Designing a minibinder against a Roadblock/LAMTOR2 domain protein

The target is a Roadblock/LAMTOR2 domain-containing protein from Methanomicrobiales.

Target sequence: MLKQILNKFLILHDVQAAIVIQENGEIIQSMKSGIMIKEELQEVIATIMLDSKKTAAQFGNASLSMVFVEFSDHFLILGPVMEEFYLVVIAKNTANIGQITYEMKKNQDAIVSLL

Starting binder: DDDDDRLVRIRLRLIFEDEDGEIIDLRASVVVPASEPFEALLRKLDSDVTFTDPDGDTYEMRLTFVVAN

Every structure and binding effect here is a model's computed guess, and nothing has been measured.

1. Given I10L and M61Q, the model would expect binding that is about unaltered. Binder Leu10 settles against target Phe71, while Gln61 gives up packing on target Phe59 and hydrogen-bonds to Gln58. Binder Arg11 loses its salt bridge to target Glu70. Gains and losses may cancel, and the starting design remains the parent.

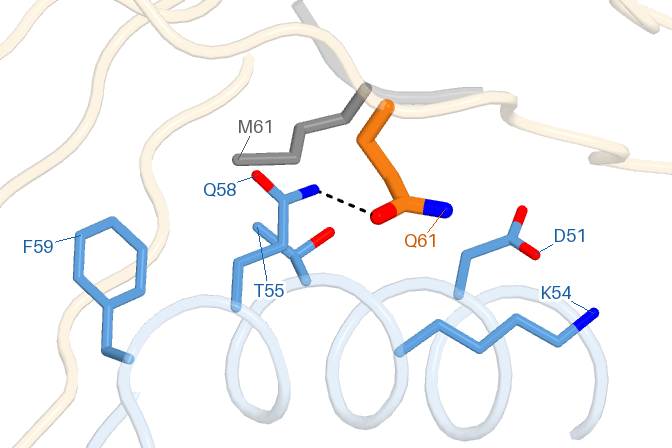
M61Q beside target Thr55, Gln58 and Phe59, with the old side chain gray, the new one orange and target residues blue. Here and below, any dashes link polar atoms that lie close in one sampled model; some don't hold up in repeat predictions, and the text doesn't count them.

2. Consequence of R11S, F16T and A68Q: weakened predicted binding. Binder Phe16 lies against target Ser52, Thr55, Ala56, Ser63 and Leu64, but the smaller threonine reaches only Ala56 and Leu64, probably underfilling the site. Binder Ser11 cannot form the salt bridge, and Gln68 leaves target Glu40. The parent stays.

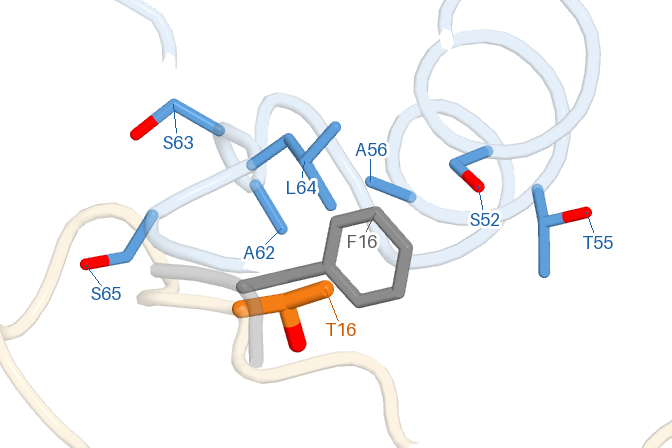
F16T near target Ser52, Thr55, Ala56 and Leu64.

3. Relative to the parent, F16R, E17Q and R62K are predicted to bind far worse. The model cannot place this candidate reliably, so we drop it. Burying a charge where binder Phe16 sat is a plausible cause, though we cannot separate the changes.

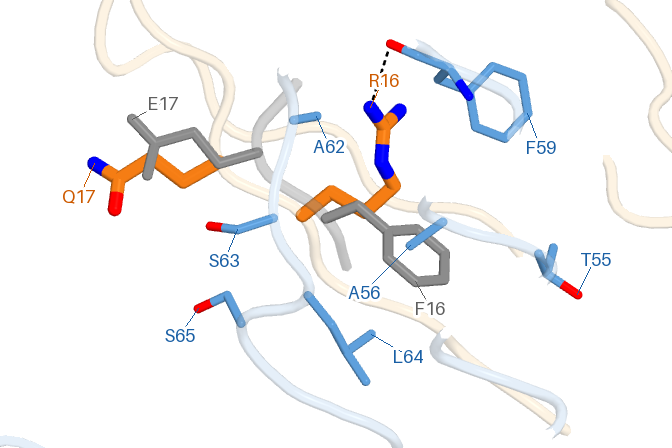
F16R and E17Q near target Ala56, Ser63 and Leu64.

4. Given I15A, E17T, L42I and E60D, we expect diminished binding. The binder's first strand still pairs with the target's through backbone hydrogen bonds, but Ala15 loses isoleucine's packing on target Ser65 and Met66. Binder Ile42 also loses target Glu40. A new hydrogen bond from binder Thr17 to target Ser65 apparently cannot compensate, and we keep the parent.

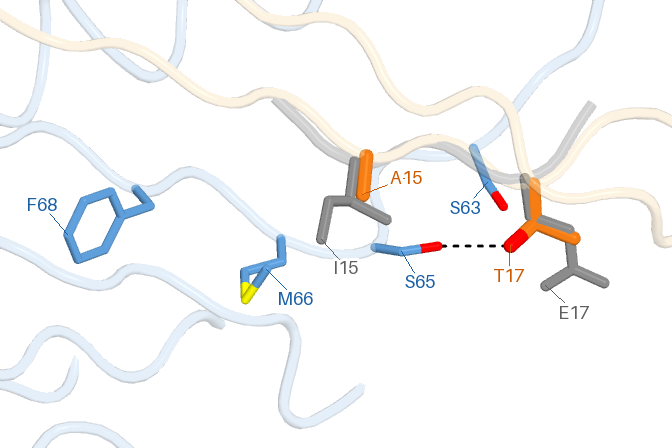
I15A and E17T beside target Ser63, Ser65 and Met66.

5. Consequence of F16Y, F38Y and M61R: strengthened predicted binding. Both binder tyrosines keep their ring contacts and add hydrogen bonds, Tyr16 to the backbone of target Ser52 and Tyr38 to target His74. Binder Arg61 forms a salt bridge with target Asp51. Any of these polar partnerships could help, and this becomes the parent.

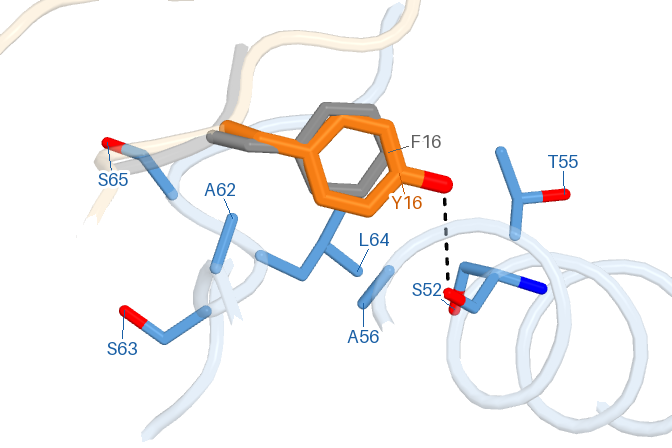
F16Y among target Ser52, Thr55, Ala56 and Leu64.

6. Relative to the parent, I10V and L63F are predicted to bind better. Binder Val10 touches target Phe71 just as isoleucine does. In the binder's loop, Leu63 has no lasting contact, whereas phenylalanine lies against Thr47, Ile48 and Asp51 on the target's helix. That added coverage is the likelier explanation, and both changes go forward.

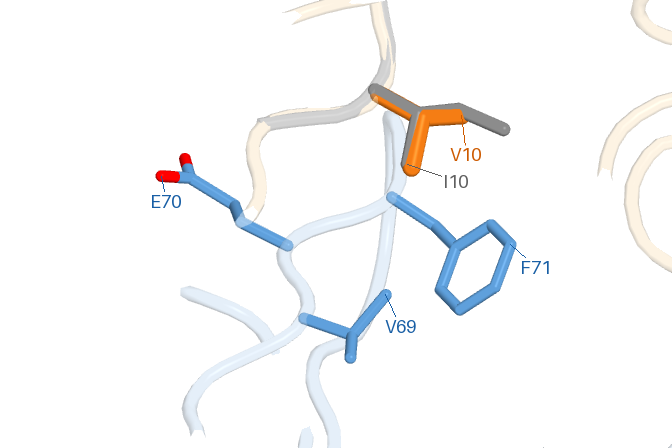
I10V beside target Val69, Glu70 and Phe71.

7. Given Y38F, R61M, F63L and N69D, the model would expect diminished binding. Three of these restore starting residues. The binder loses its hydrogen bond to target His74, its salt bridge to Asp51 and the ring against Thr47 and Ile48. This suggests those contacts matter collectively, and the parent stands.

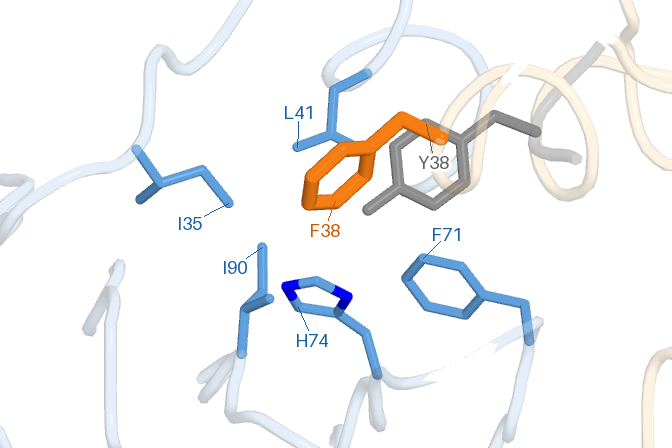
Y38F near target Leu41, Phe71 and His74, with the old binder laid onto the new pose.

8. Consequence of E22D, P37E, V67T and A68V: stronger modelled binding. Binder Glu37 hydrogen-bonds to target Ser72, which proline's side chain cannot do, although it approaches the like-charged Asp73. Binder Val68 adds packing on target Gln42, while Asp22 and Thr67 make little or no contact. We carry all four forward.

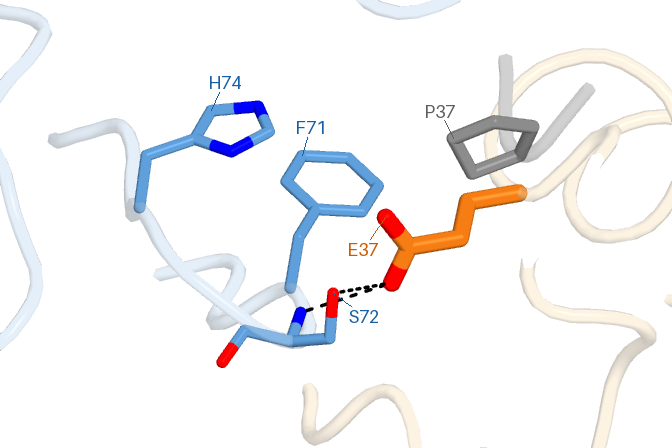
P37E near target Phe71, Ser72 and His74.

9. Relative to the parent, R9H, V10Y and R11S are expected to bind far worse. The changed residues keep much the same contacts, but binder Glu37 loses its hold on target Phe71 and Ser72. Perhaps bulky Tyr10, also against Phe71, crowds that corner. We discard the candidate.

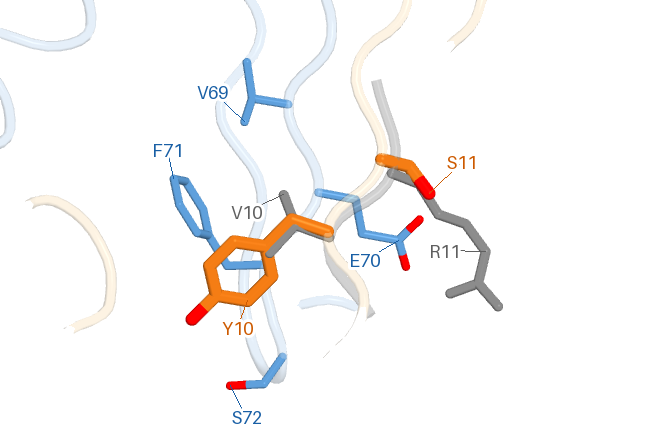
V10Y and R11S beside target Glu70, Phe71 and Ser72.

10. Given F65V alone, the model would expect improved binding. Binder Phe65 rests on target Glu43, whereas valine only grazes Thr47. The contacts do not explain the gain, though a smaller side chain may let the loop settle more easily. This is our new parent.

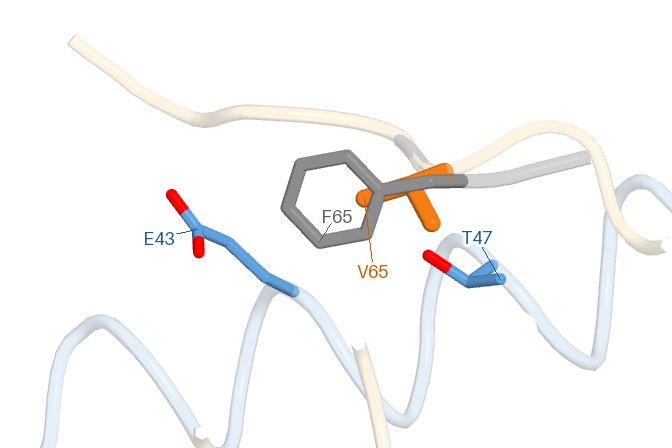
F65V near target Glu43 and Thr47.

11. Consequence of L12K, L41F and L42I: greatly weakened predicted binding, with no trustworthy placement. In the parent, binder Leu41 and Leu42 meet target Val44, and Leu12 lies near Ile48 and Val69. A charge or altered shapes may disrupt this hydrophobic cluster. The parent stays.

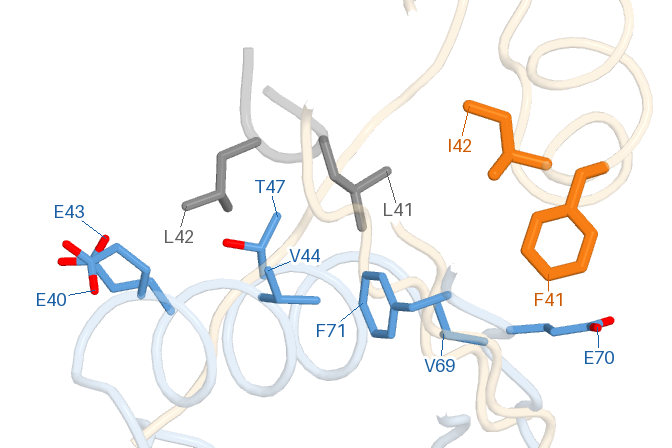
L41F and L42I near target Val44 and Phe71, with the candidate laid onto the parent's pose.

12. Relative to the parent, R62K and V65I are predicted to bind about the same. Binder Lys62 gains a backbone hydrogen bond to target Lys54, and Ile65 skims target Thr47 as valine does. These conservative changes at the margin seem tolerated, but we adopt neither.

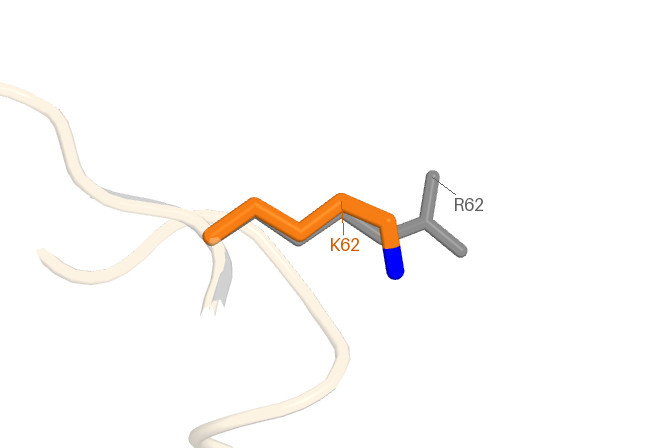
R62K, with no target residue close enough to be drawn.

13. Given R9V, R11Q and R61I, we expect roughly unaltered binding. Binder Gln11 keeps the backbone pairing with target Glu70. Binder Ile61 still touches target Thr55 but loses arginine's salt bridge and hydrogen bonds, so those appear dispensable here, perhaps offset by new packing along the first strand. We keep the parent.

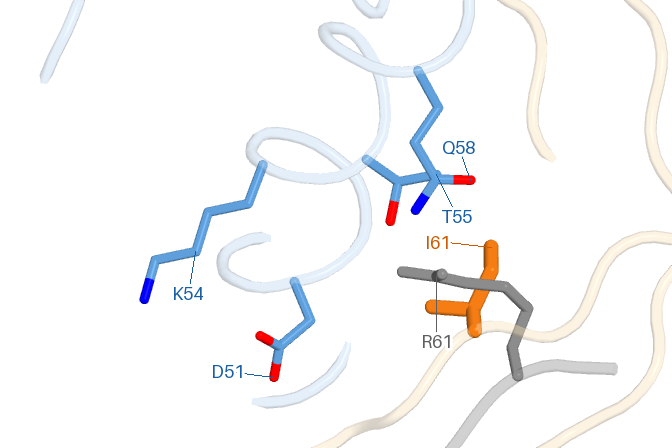
R61I near target Asp51, Thr55 and Gln58.

14. Consequence of E37Y, E39R, F63I and V66L: much weaker predicted binding. Binder Arg39 turns a repulsion with target Glu40 into a salt bridge, which looks attractive. But binder Tyr37 trades target Ser72 for Asp73 and His74, Ile63 loses target Thr47 and Ile48, and Leu66 packs less against Thr47. Those losses may dominate, and the parent stands.

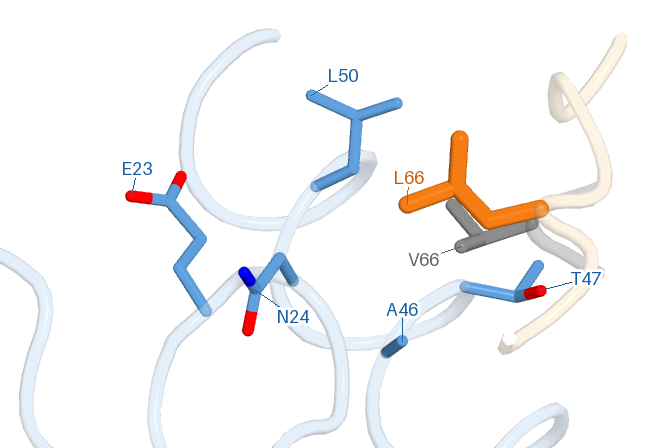
V66L near target Ala46, Thr47 and Leu50.

15. Relative to the parent, L12W, Y16F, E17D and F63L are expected to bind worse. Binder Trp12 reaches target Val69, and Phe16 covers tyrosine's site well. However, binder Asp17 has less hydrogen bonding to target Ser63, and Leu63 loses target Thr47 and Ile48. Removing that ring is a recurring suspect, and we drop the candidate.

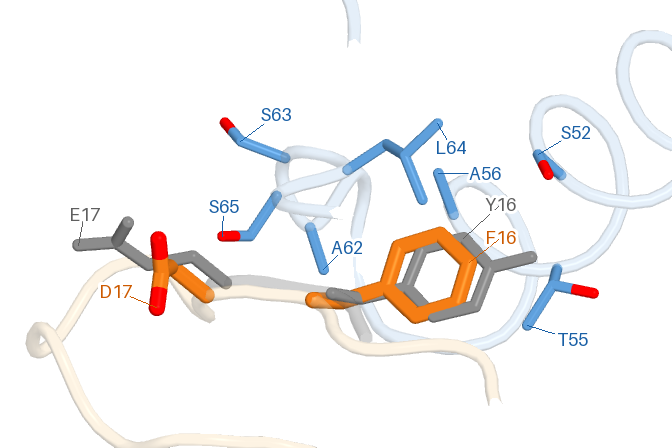
Y16F and E17D near target Ser52, Ala56, Ser63 and Leu64.

16. Given D2P, L14E and D46A, the model would expect improved binding. Binder positions 2 and 46 have no steady target contact before or after. Binder Glu14 keeps leucine's packing on target Val67 but brings a negative charge near Asp51. Small gains elsewhere, such as binder Leu12 meeting target Val69, do not clearly explain the result. This becomes the parent.

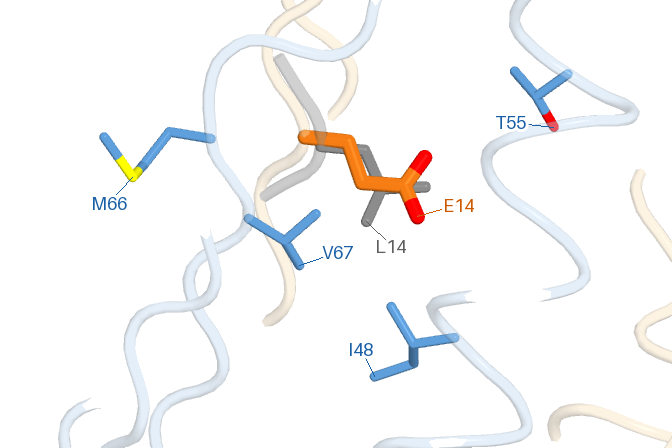
L14E near target Ile48, Thr55 and Val67.

17. Consequence of R11L, R13L and E17L: sharply weakened predicted binding, without a reliable pose. In the parent, these binder residues pair through their backbones with target Glu70, Phe68 and Ser63. Leucine could do that too, so this face of the strand may need some polar side chains. We keep the parent.

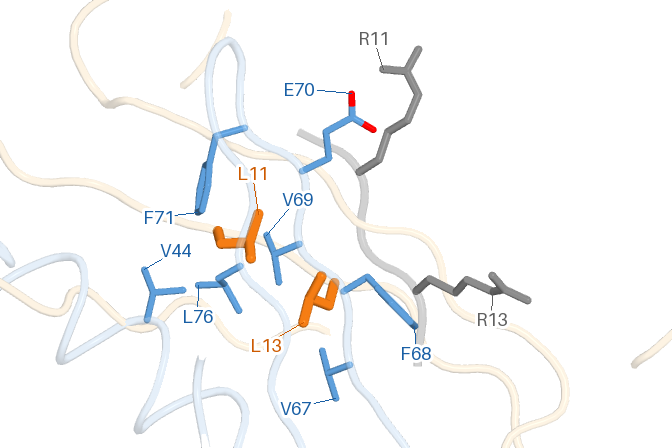
R11L and R13L near target Phe68 and Glu70, with the candidate laid onto the parent's pose.

18. Relative to the parent, I15L, I24V and R62K are predicted to bind far worse, and the complex is again uncertain. Lys62 was tolerated in candidate 12, so suspicion falls on the binder's isoleucines. Ile15 pairs with target Ser65 and Met66, and its branched shape favors a strand. Ile24 touches target Phe59, which shorter valine may miss. The parent stays.

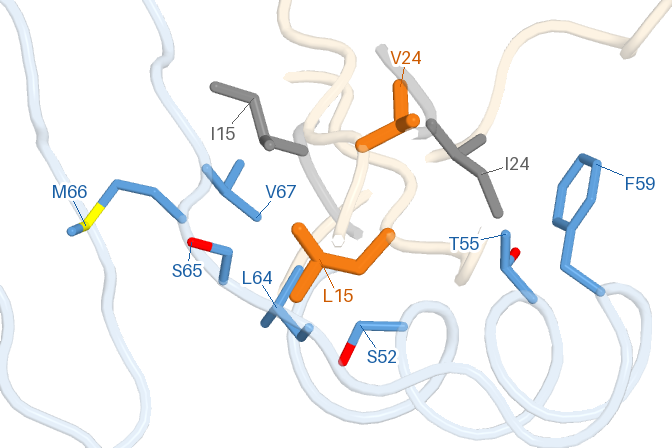
I15L and I24V near target Phe59, Ser65 and Met66, with the candidate laid onto the parent's pose.

The best design is candidate 16, which accumulates the changes of candidates 5, 6, 8 and 10 as well. It is predicted to bind far better than the start, with a confidently modelled interface.

Final binder: DPDDDRLVRVRLREIYEDEDGDIIDLRASVVVPASEEYEALLRKLASDVTFTDPDGDTYERRFTVVTVN

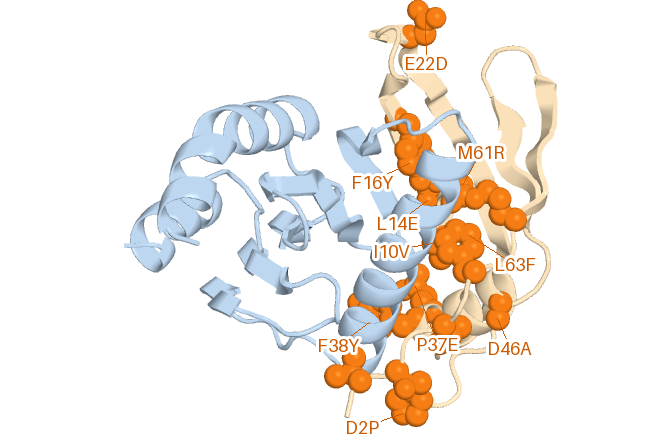
The final complex, with the target pale blue, the binder pale orange and side chains that differ from the start as orange spheres.

So what does this target want? The predictions favor a binder strand, residues 11 to 17, paired with the target's strand from Ser63 to Glu70. It carries isoleucine at 15, an aromatic ring at 16 against target Ala56 and Leu64, and polar side chains at 11, 13 and 17. Binder Ile24, Leu26 and Tyr59 cover target Phe59.

On the binder's helix, the predictions favor Glu37 bonding to target Ser72, Tyr38 reaching His74, and leucines at 41 and 42 against Val44. In the loop, they favor Phe63 and Val66 along the target's helix, and valine over phenylalanine at 65. Binder Arg61 suits target Asp51 but seems replaceable.

They argue against a small or positively charged residue at binder position 16, a large ring at 10, a smaller side chain at 63, and giving up packing for a salt bridge. Most of these preferences are inferred from combined changes, since only F65V was tried alone.